The target is an N-acetylmuramoyl-L-alanine amidase from a candidate division TA06 bacterium.

Target sequence: MKTKWIKSPNCDERECECISMIVIHYTALSLSETIKRFKDKNSEASAHYIIDRDGSITQMVKDEKKAWHAGESEFEGKSHVNGFSIGIELVNWGPLRKKGGRFYTWKNDWSEPYDGETPVISKDGCWQPFSEEQYESLVQLMKTLLRRYPSITRERIKGHCDLCVPRGRKIDPGDAFDWGKVLGAVFT

Starting nanobody, numbered sequentially: QVQLQESGGGLVQAGGSLRLSCAASGRIYEQVYMGWFRQAPGKEREFVATVRLIVGVIVYADFVKGRFTLSRDNAKNMVYLQMNSLKPEDTAVYYCGAMLPYLDPIRPKRYGYWGQGTQVTVSS

Co-folded model of the target and the binder:
Amino acid sequence: MKTKWIKSPNCDERECECISMIVIHYTALSLSETIKRFKDKNSEASAHYIIDRDGSITQMVKDEKKAWHAGESEFEGKSHVNGFSIGIELVNWGPLRKKGGRFYTWKNDWSEPYDGETPVISKDGCWQPFSEEQYESLVQLMKTLLRRYPSITRERIKGHCDLCVPRGRKIDPGDAFDWGKVLGAVFT
Amino acid sequence: QVQLQESGGGLVQAGGSLRLSCAASGRIYEQVYMGWFRQAPGKEREFVATVRLIVGVIVYADFVKGRFTLSRDNAKNMVYLQMNSLKPEDTAVYYCGAMLPYLDPIRPKRYGYWGQGTQVTVSS
Repeated sequence: MKTKWIKSPNCDERECECISMIVIHYTALSLSETIKRFKDKNSEASAHYIIDRDGSITQMVKDEKKAWHAGESEFEGKSHVNGFSIGIELVNWGPLRKKGGRFYTWKNDWSEPYDGETPVISKDGCWQPFSEEQYESLVQLMKTLLRRYPSITRERIKGHCDLCVPRGRKIDPGDAFDWGKVLGAVFT
Repeated sequence: QVQLQESGGGLVQAGGSLRLSCAASGRIYEQVYMGWFRQAPGKEREFVATVRLIVGVIVYADFVKGRFTLSRDNAKNMVYLQMNSLKPEDTAVYYCGAMLPYLDPIRPKRYGYWGQGTQVTVSS
């Protein structure tokens, strides 16, 4: 598994060195915009890994350091999920706008329709799908992390939406993310 | 490029109700959250409620849950805050804000656009 290293300044020490969770995000930005954001001290944001549409992996924070990805968060009564988790960002626009039978990202002008993959439709909206290359790289990365950090169980692999406080503050990875595919592949 | 204007503030007795409105104009299609914050004299601006415009997900601060209801009218580019069971501690200037989708919608420093604010005063 080939991983490119680009250091983010937006990290600090973990108070507990027990890494026990993986948190899945989408970026709402391109890879380059995400790297720029995570290198900017003023953003106060980072993640350990970014997975681009072609499956390439960029690491920006070492596993043993705390990345700033979950914000106000809670799992099983324990706050500050950044302190005991690995944050993984998938390059993806998230929800798409719909107008006149066409789709648009949040960045597209109404004159520039979304021209990507066929959106996933759910009761909550229309979503950019994740690529097969992203799923393959994510599964490979998660298997590596599970070998390294055996405290990460199936129940401790969550979306940002499952952890954020208050609930609803974040909606990633959204309804296009295929949990069954990923968890099925990782735990077989 | 985005203009926000609040209305609907005023003086009300404790236990009363007010409905705040926020009219958005300009290039609002790039803004994913619209929300309400409030600021009492000498205090920092604090989160009240926000809606993710594309998917309609609404988030409330814990202190207002059950008393305030946020709603939207995307056709008119309006967001509303229905405030019931008002208390003297709800007295503040209420601001409408708008922000980008990758930022934290409960952090006021992350909002890129603000209205001028509308005063809400709740008498005991």

All structures and effects described here are computed, not measured by experiment.

The first mutant changes the binder's V to N at position 59, Y to P at 102 and R to L at 110. V59 rests on target P166 and G168, Y102 lies against L29, R37 and W106, and R110 forms a salt bridge with E44 and hydrogen bonds to the N42 and S43 backbone. The predicted effect on binding, judged against the starting design, is a large reduction. No reliable pose emerges, and no single substitution can be blamed.

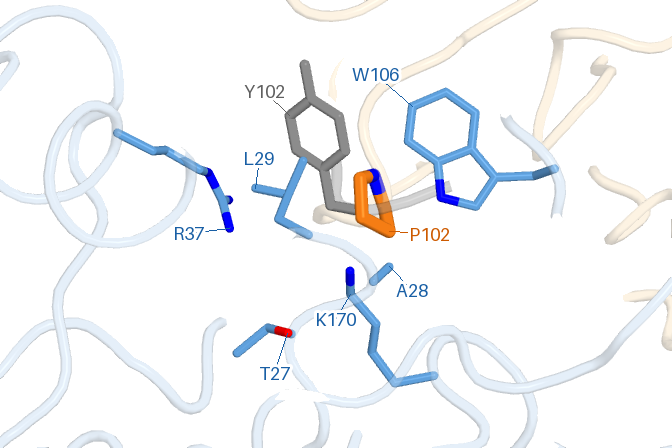
Y to P at position 102, laid onto the earlier pose near L29, R37 and W106, with the old side chain gray, the new orange and target residues blue. Only one of the repeated predictions is pictured each time, with dashes for its possible hydrogen bonds; the description keeps to bonds found in a majority of the models.

Next is V to M at position 55, in CDR2, where valine nestles among target P95, W127 and I171. What this produces is weaker predicted binding. The pose is uncertain, but methionine is also nonpolar, so its length may be the problem.

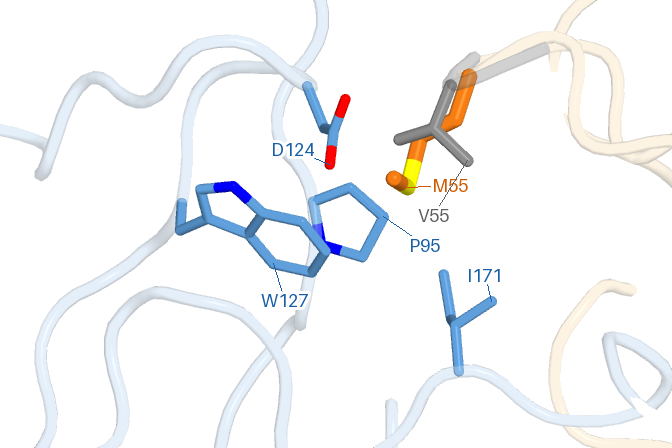
V to M at position 55, near P95, W127 and I171.

The third mutant combines V to E at position 55, V to M at 59 and P to G at 101. Both valines make nonpolar contacts, and P101 touches target W106. Modelled binding is far worse than that of the starting design, with no dependable pose. A charge in a nonpolar patch and a floppier CDR3 could both contribute.

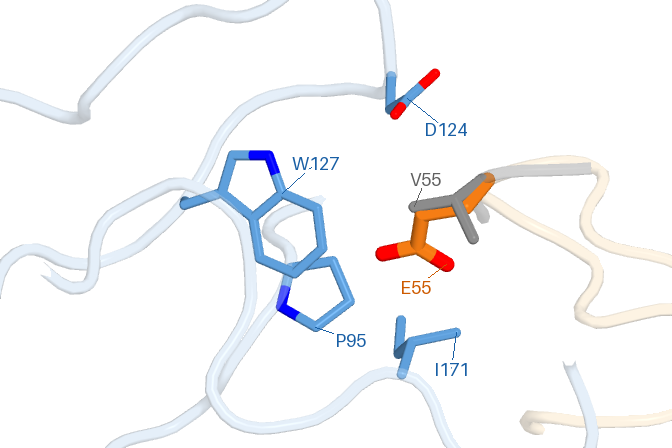
V to E at position 55, laid onto the earlier pose near P95, W127 and I171.

Another mutant pairs P to G at position 101 with R to D at 27 and V to F at 57. R27 only grazes target D109, while V57 sits against G168. Predicted affinity falls steeply, and the binder cannot be placed with confidence. Lost proline rigidity or extra bulk against the target backbone might be responsible.

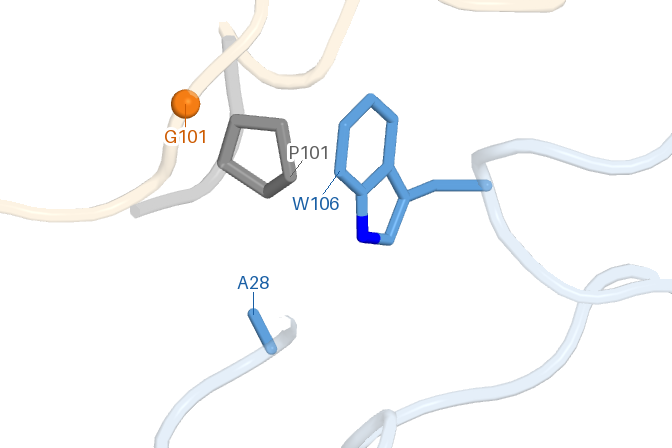
P to G at position 101, laid onto the earlier pose near A28 and W106.

The fifth mutant has Y to F at position 29, V to K at 55 and R to Y at 110. Y29 touches target D109, V55 the patch around W127, and R110 the acidic E44. Swapped into the starting design, these changes are predicted to impair binding severely. The pose is unresolved, though charging the nonpolar contact and forfeiting the salt bridge are plausible costs.

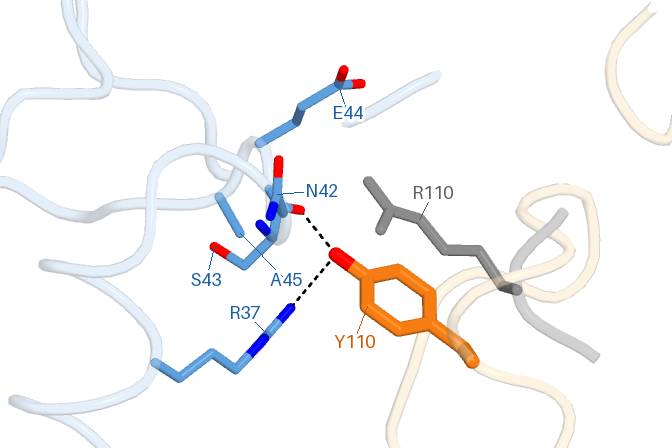
R to Y at position 110, near N42, S43 and E44.

Y to D at position 102 replaces the CDR3 ring lying against target L29, R37 and W106. The computed effect on binding is a large reduction. No trustworthy pose results, but a short, charged side chain presumably cannot cover the surface that tyrosine does.

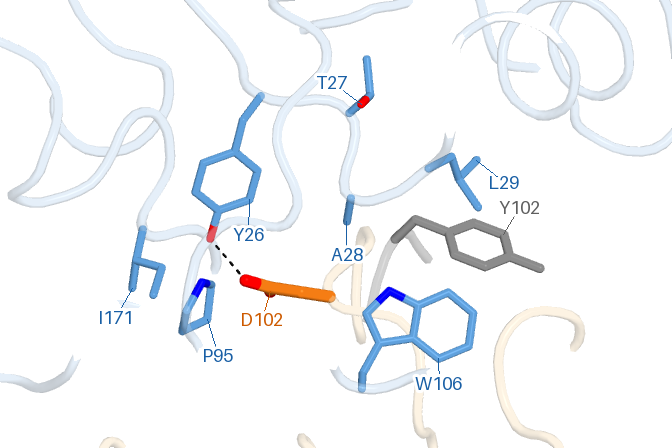
Y to D at position 102, near L29 and W106.

R to Y at position 52 alters a CDR2 residue that leans on target I171. This produces much tighter predicted binding, and the mutant becomes the best design so far. Tyrosine keeps I171 and also reaches P95. An uncharged ring probably suits this nonpolar surface better than arginine does.

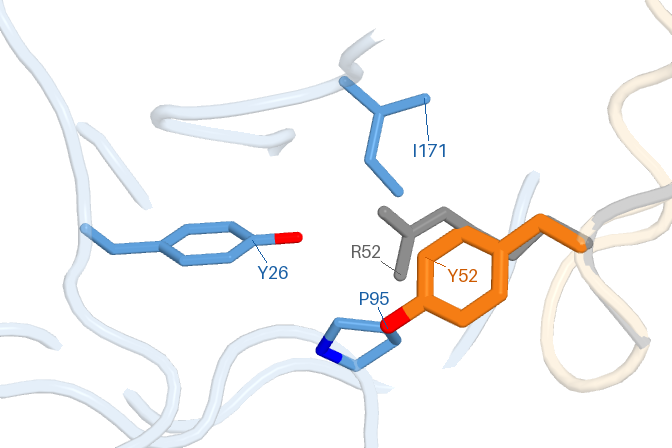
R to Y at position 52, near Y26, P95 and I171.

On that background come Y to F at position 33, Y to H at 52 and R to K at 110. Y33 hydrogen-bonds to the backbone of target R169, Y52 touches P95 and I171, and R110 engages S43 and E44. Predicted binding is better than that of the best design so far, and all three are kept. F33 and K110 now only brush the target, H52 retains just I171, and the binder's Y102 gains a backbone hydrogen bond to target K170. These mostly thinner contacts do not explain the gain, and no substitution can be credited alone.

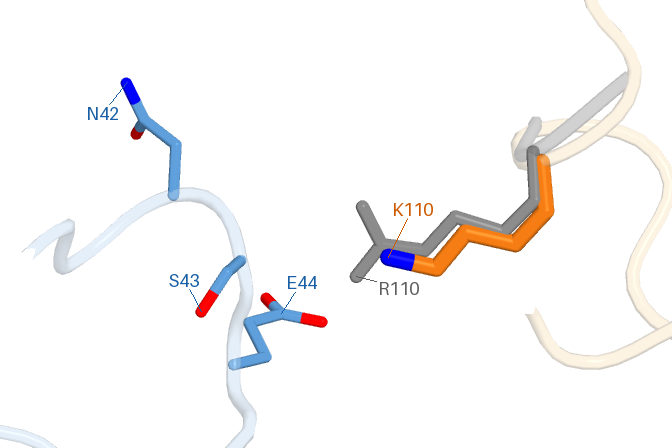
R to K at position 110, near N42, S43 and E44.

Y to L at position 29 changes a CDR1 residue resting on target K107, N108 and D109. Modelled affinity stays about level, and tyrosine is retained. Leucine touches D109 and W110, and its backbone hydrogen-bonds to R97, suggesting that this position can trade one set of contacts for another.

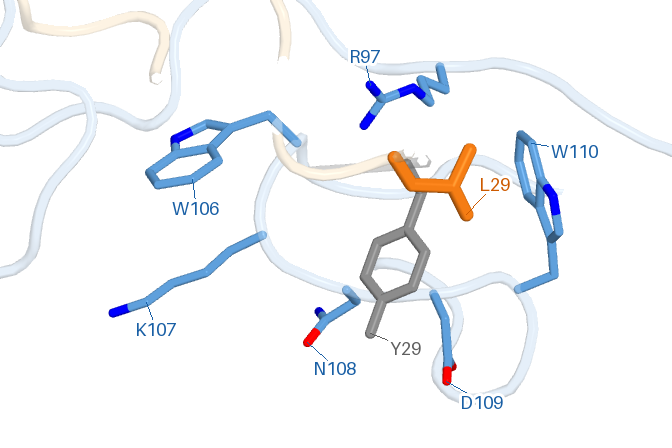
Y to L at position 29, near R97, D109 and W110.

V to K at position 59 replaces the valine on target P166 and G168. Swapped into the best design so far, it is predicted to impair binding severely. Lysine keeps both contacts and even hydrogen-bonds to the R167 backbone. That loop also carries R169 and K170, however, so a long, positive side chain probably costs more than it gains.

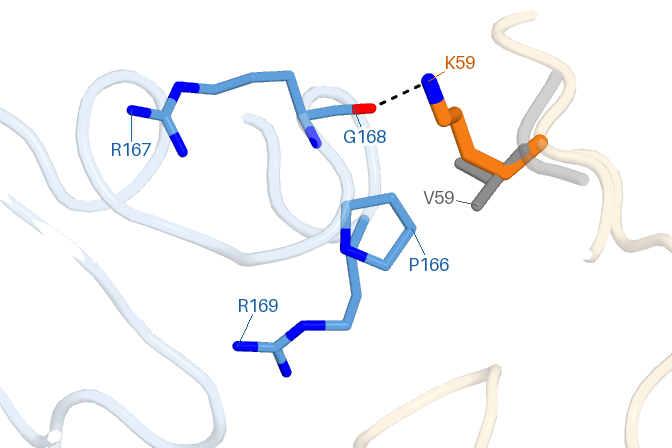
V to K at position 59, near P166, R167, G168 and R169.

The next mutant has I to V at position 54, Y to V at 102 and L to M at 103. I54 contacts target P95 and R97, Y102 spans L29, R37 and W106, and the L103 backbone hydrogen-bonds to K170. The predicted effect on binding is a large reduction. V54 keeps its partners, but V102 no longer packs against R37 or W106, and M103 loses the hydrogen bond. The missing ring is a likely contributor, though it is not isolated here.

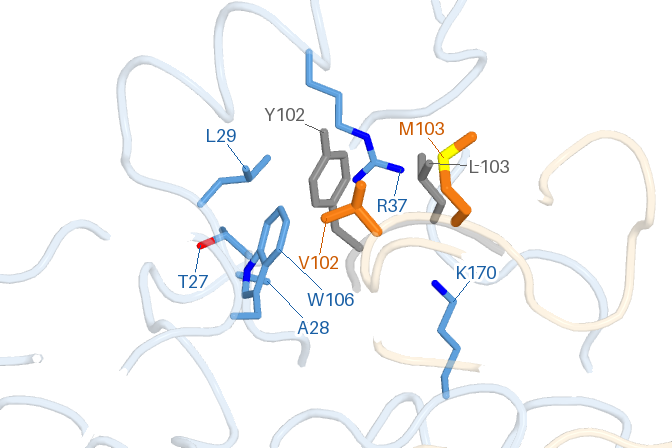
Y to V at position 102 and L to M at 103, near L29, R37, W106 and K170.

Y to N at position 102 alters the same tyrosine, between target L29, R37 and W106, by itself. The result is weaker computed binding. Asparagine hydrogen-bonds to the T27 backbone but gives up L29 and W106, and the binder's L100 also leaves W106. A polar bond apparently cannot replace the aromatic packing.

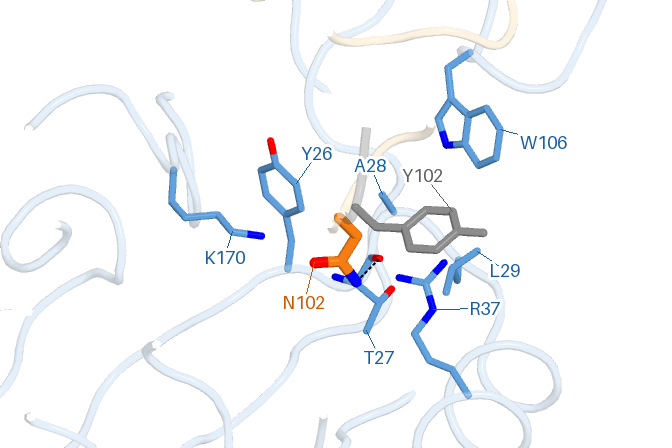
Y to N at position 102, near T27, L29, R37 and W106.

M to A at position 99 changes a CDR3 residue with no lasting target contact. Predicted binding is better than that of the best design so far, and the substitution is carried forward. Alanine makes no steady contact either, but the binder's K110 gains a salt bridge with target E44, while Y102 loses its bond to K170 and I106 leaves P166. The benefit is probably indirect, through how CDR3 settles.

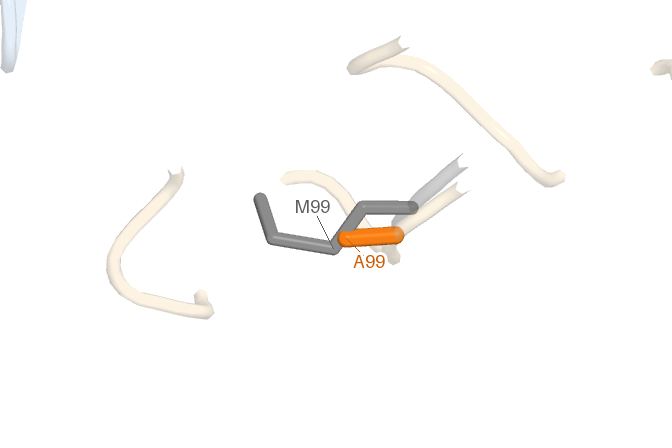
M to A at position 99, with no target residue close enough to draw.

A further mutant makes P to Y at position 101, Y to S at 102 and K to R at 110. P101 and Y102 both touch target W106, and K110 pairs with E44. Predicted affinity falls sharply. Y101 contacts A28 and W106, but S102 loses the tyrosine's packing, and R110 sits near the like-charged target R37 without the salt bridge. Either loss could contribute.

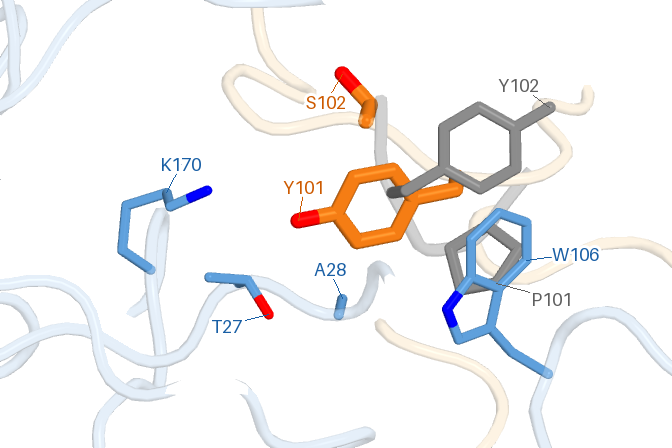
P to Y at position 101 and Y to S at 102 near A28, W106 and K170, with the old binder laid onto the new pose.

E to D at position 30 shortens a CDR1 side chain touching target W106. The change leaves predicted binding essentially unaltered and is not kept. Aspartate still touches W106, so the extra length seems dispensable.

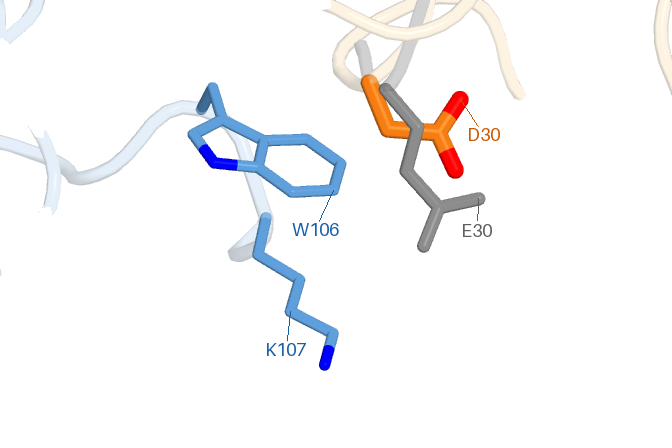
E to D at position 30, near W106 and K107.

The best design overall carries Y to F at position 33, R to H at 52, M to A at 99 and R to K at 110. It has a confidently modelled interface and is predicted to bind far better than the start.

Final sequence: QVQLQESGGGLVQAGGSLRLSCAASGRIYEQVFMGWFRQAPGKEREFVATVHLIVGVIVYADFVKGRFTLSRDNAKNMVYLQMNSLKPEDTAVYYCGAALPYLDPIRPKKYGYWGQGTQVTVSS

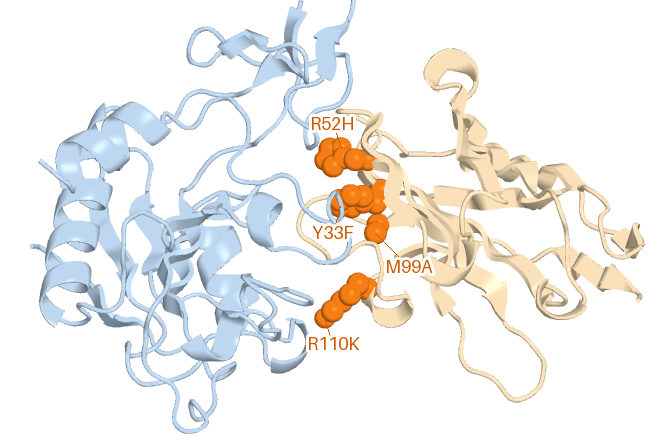
The final complex, target pale blue and binder pale orange, with side chains that differ from the start as orange spheres.

The predictions favor a binder that covers the target's nonpolar patches. Tyrosine at binder position 102 spans target L29, R37 and W106, with V32, L100 and P101 also against W106. In CDR2, compact valines suit position 55, against target P95, W127 and I171, and position 59, against P166 and G168, while position 52 does better with a ring than with arginine. Alanine is preferred to methionine at 99. Salt bridges from binder D104 to target R169, and from K109 and K110 to target E44, complete the interface, although their separate worth is untested. Positions 29 and 30 tolerate the single substitutions tried. The predictions argue against small or polar replacements at 102, a longer side chain at 55 and a positive charge at 59, even where a new hydrogen bond forms.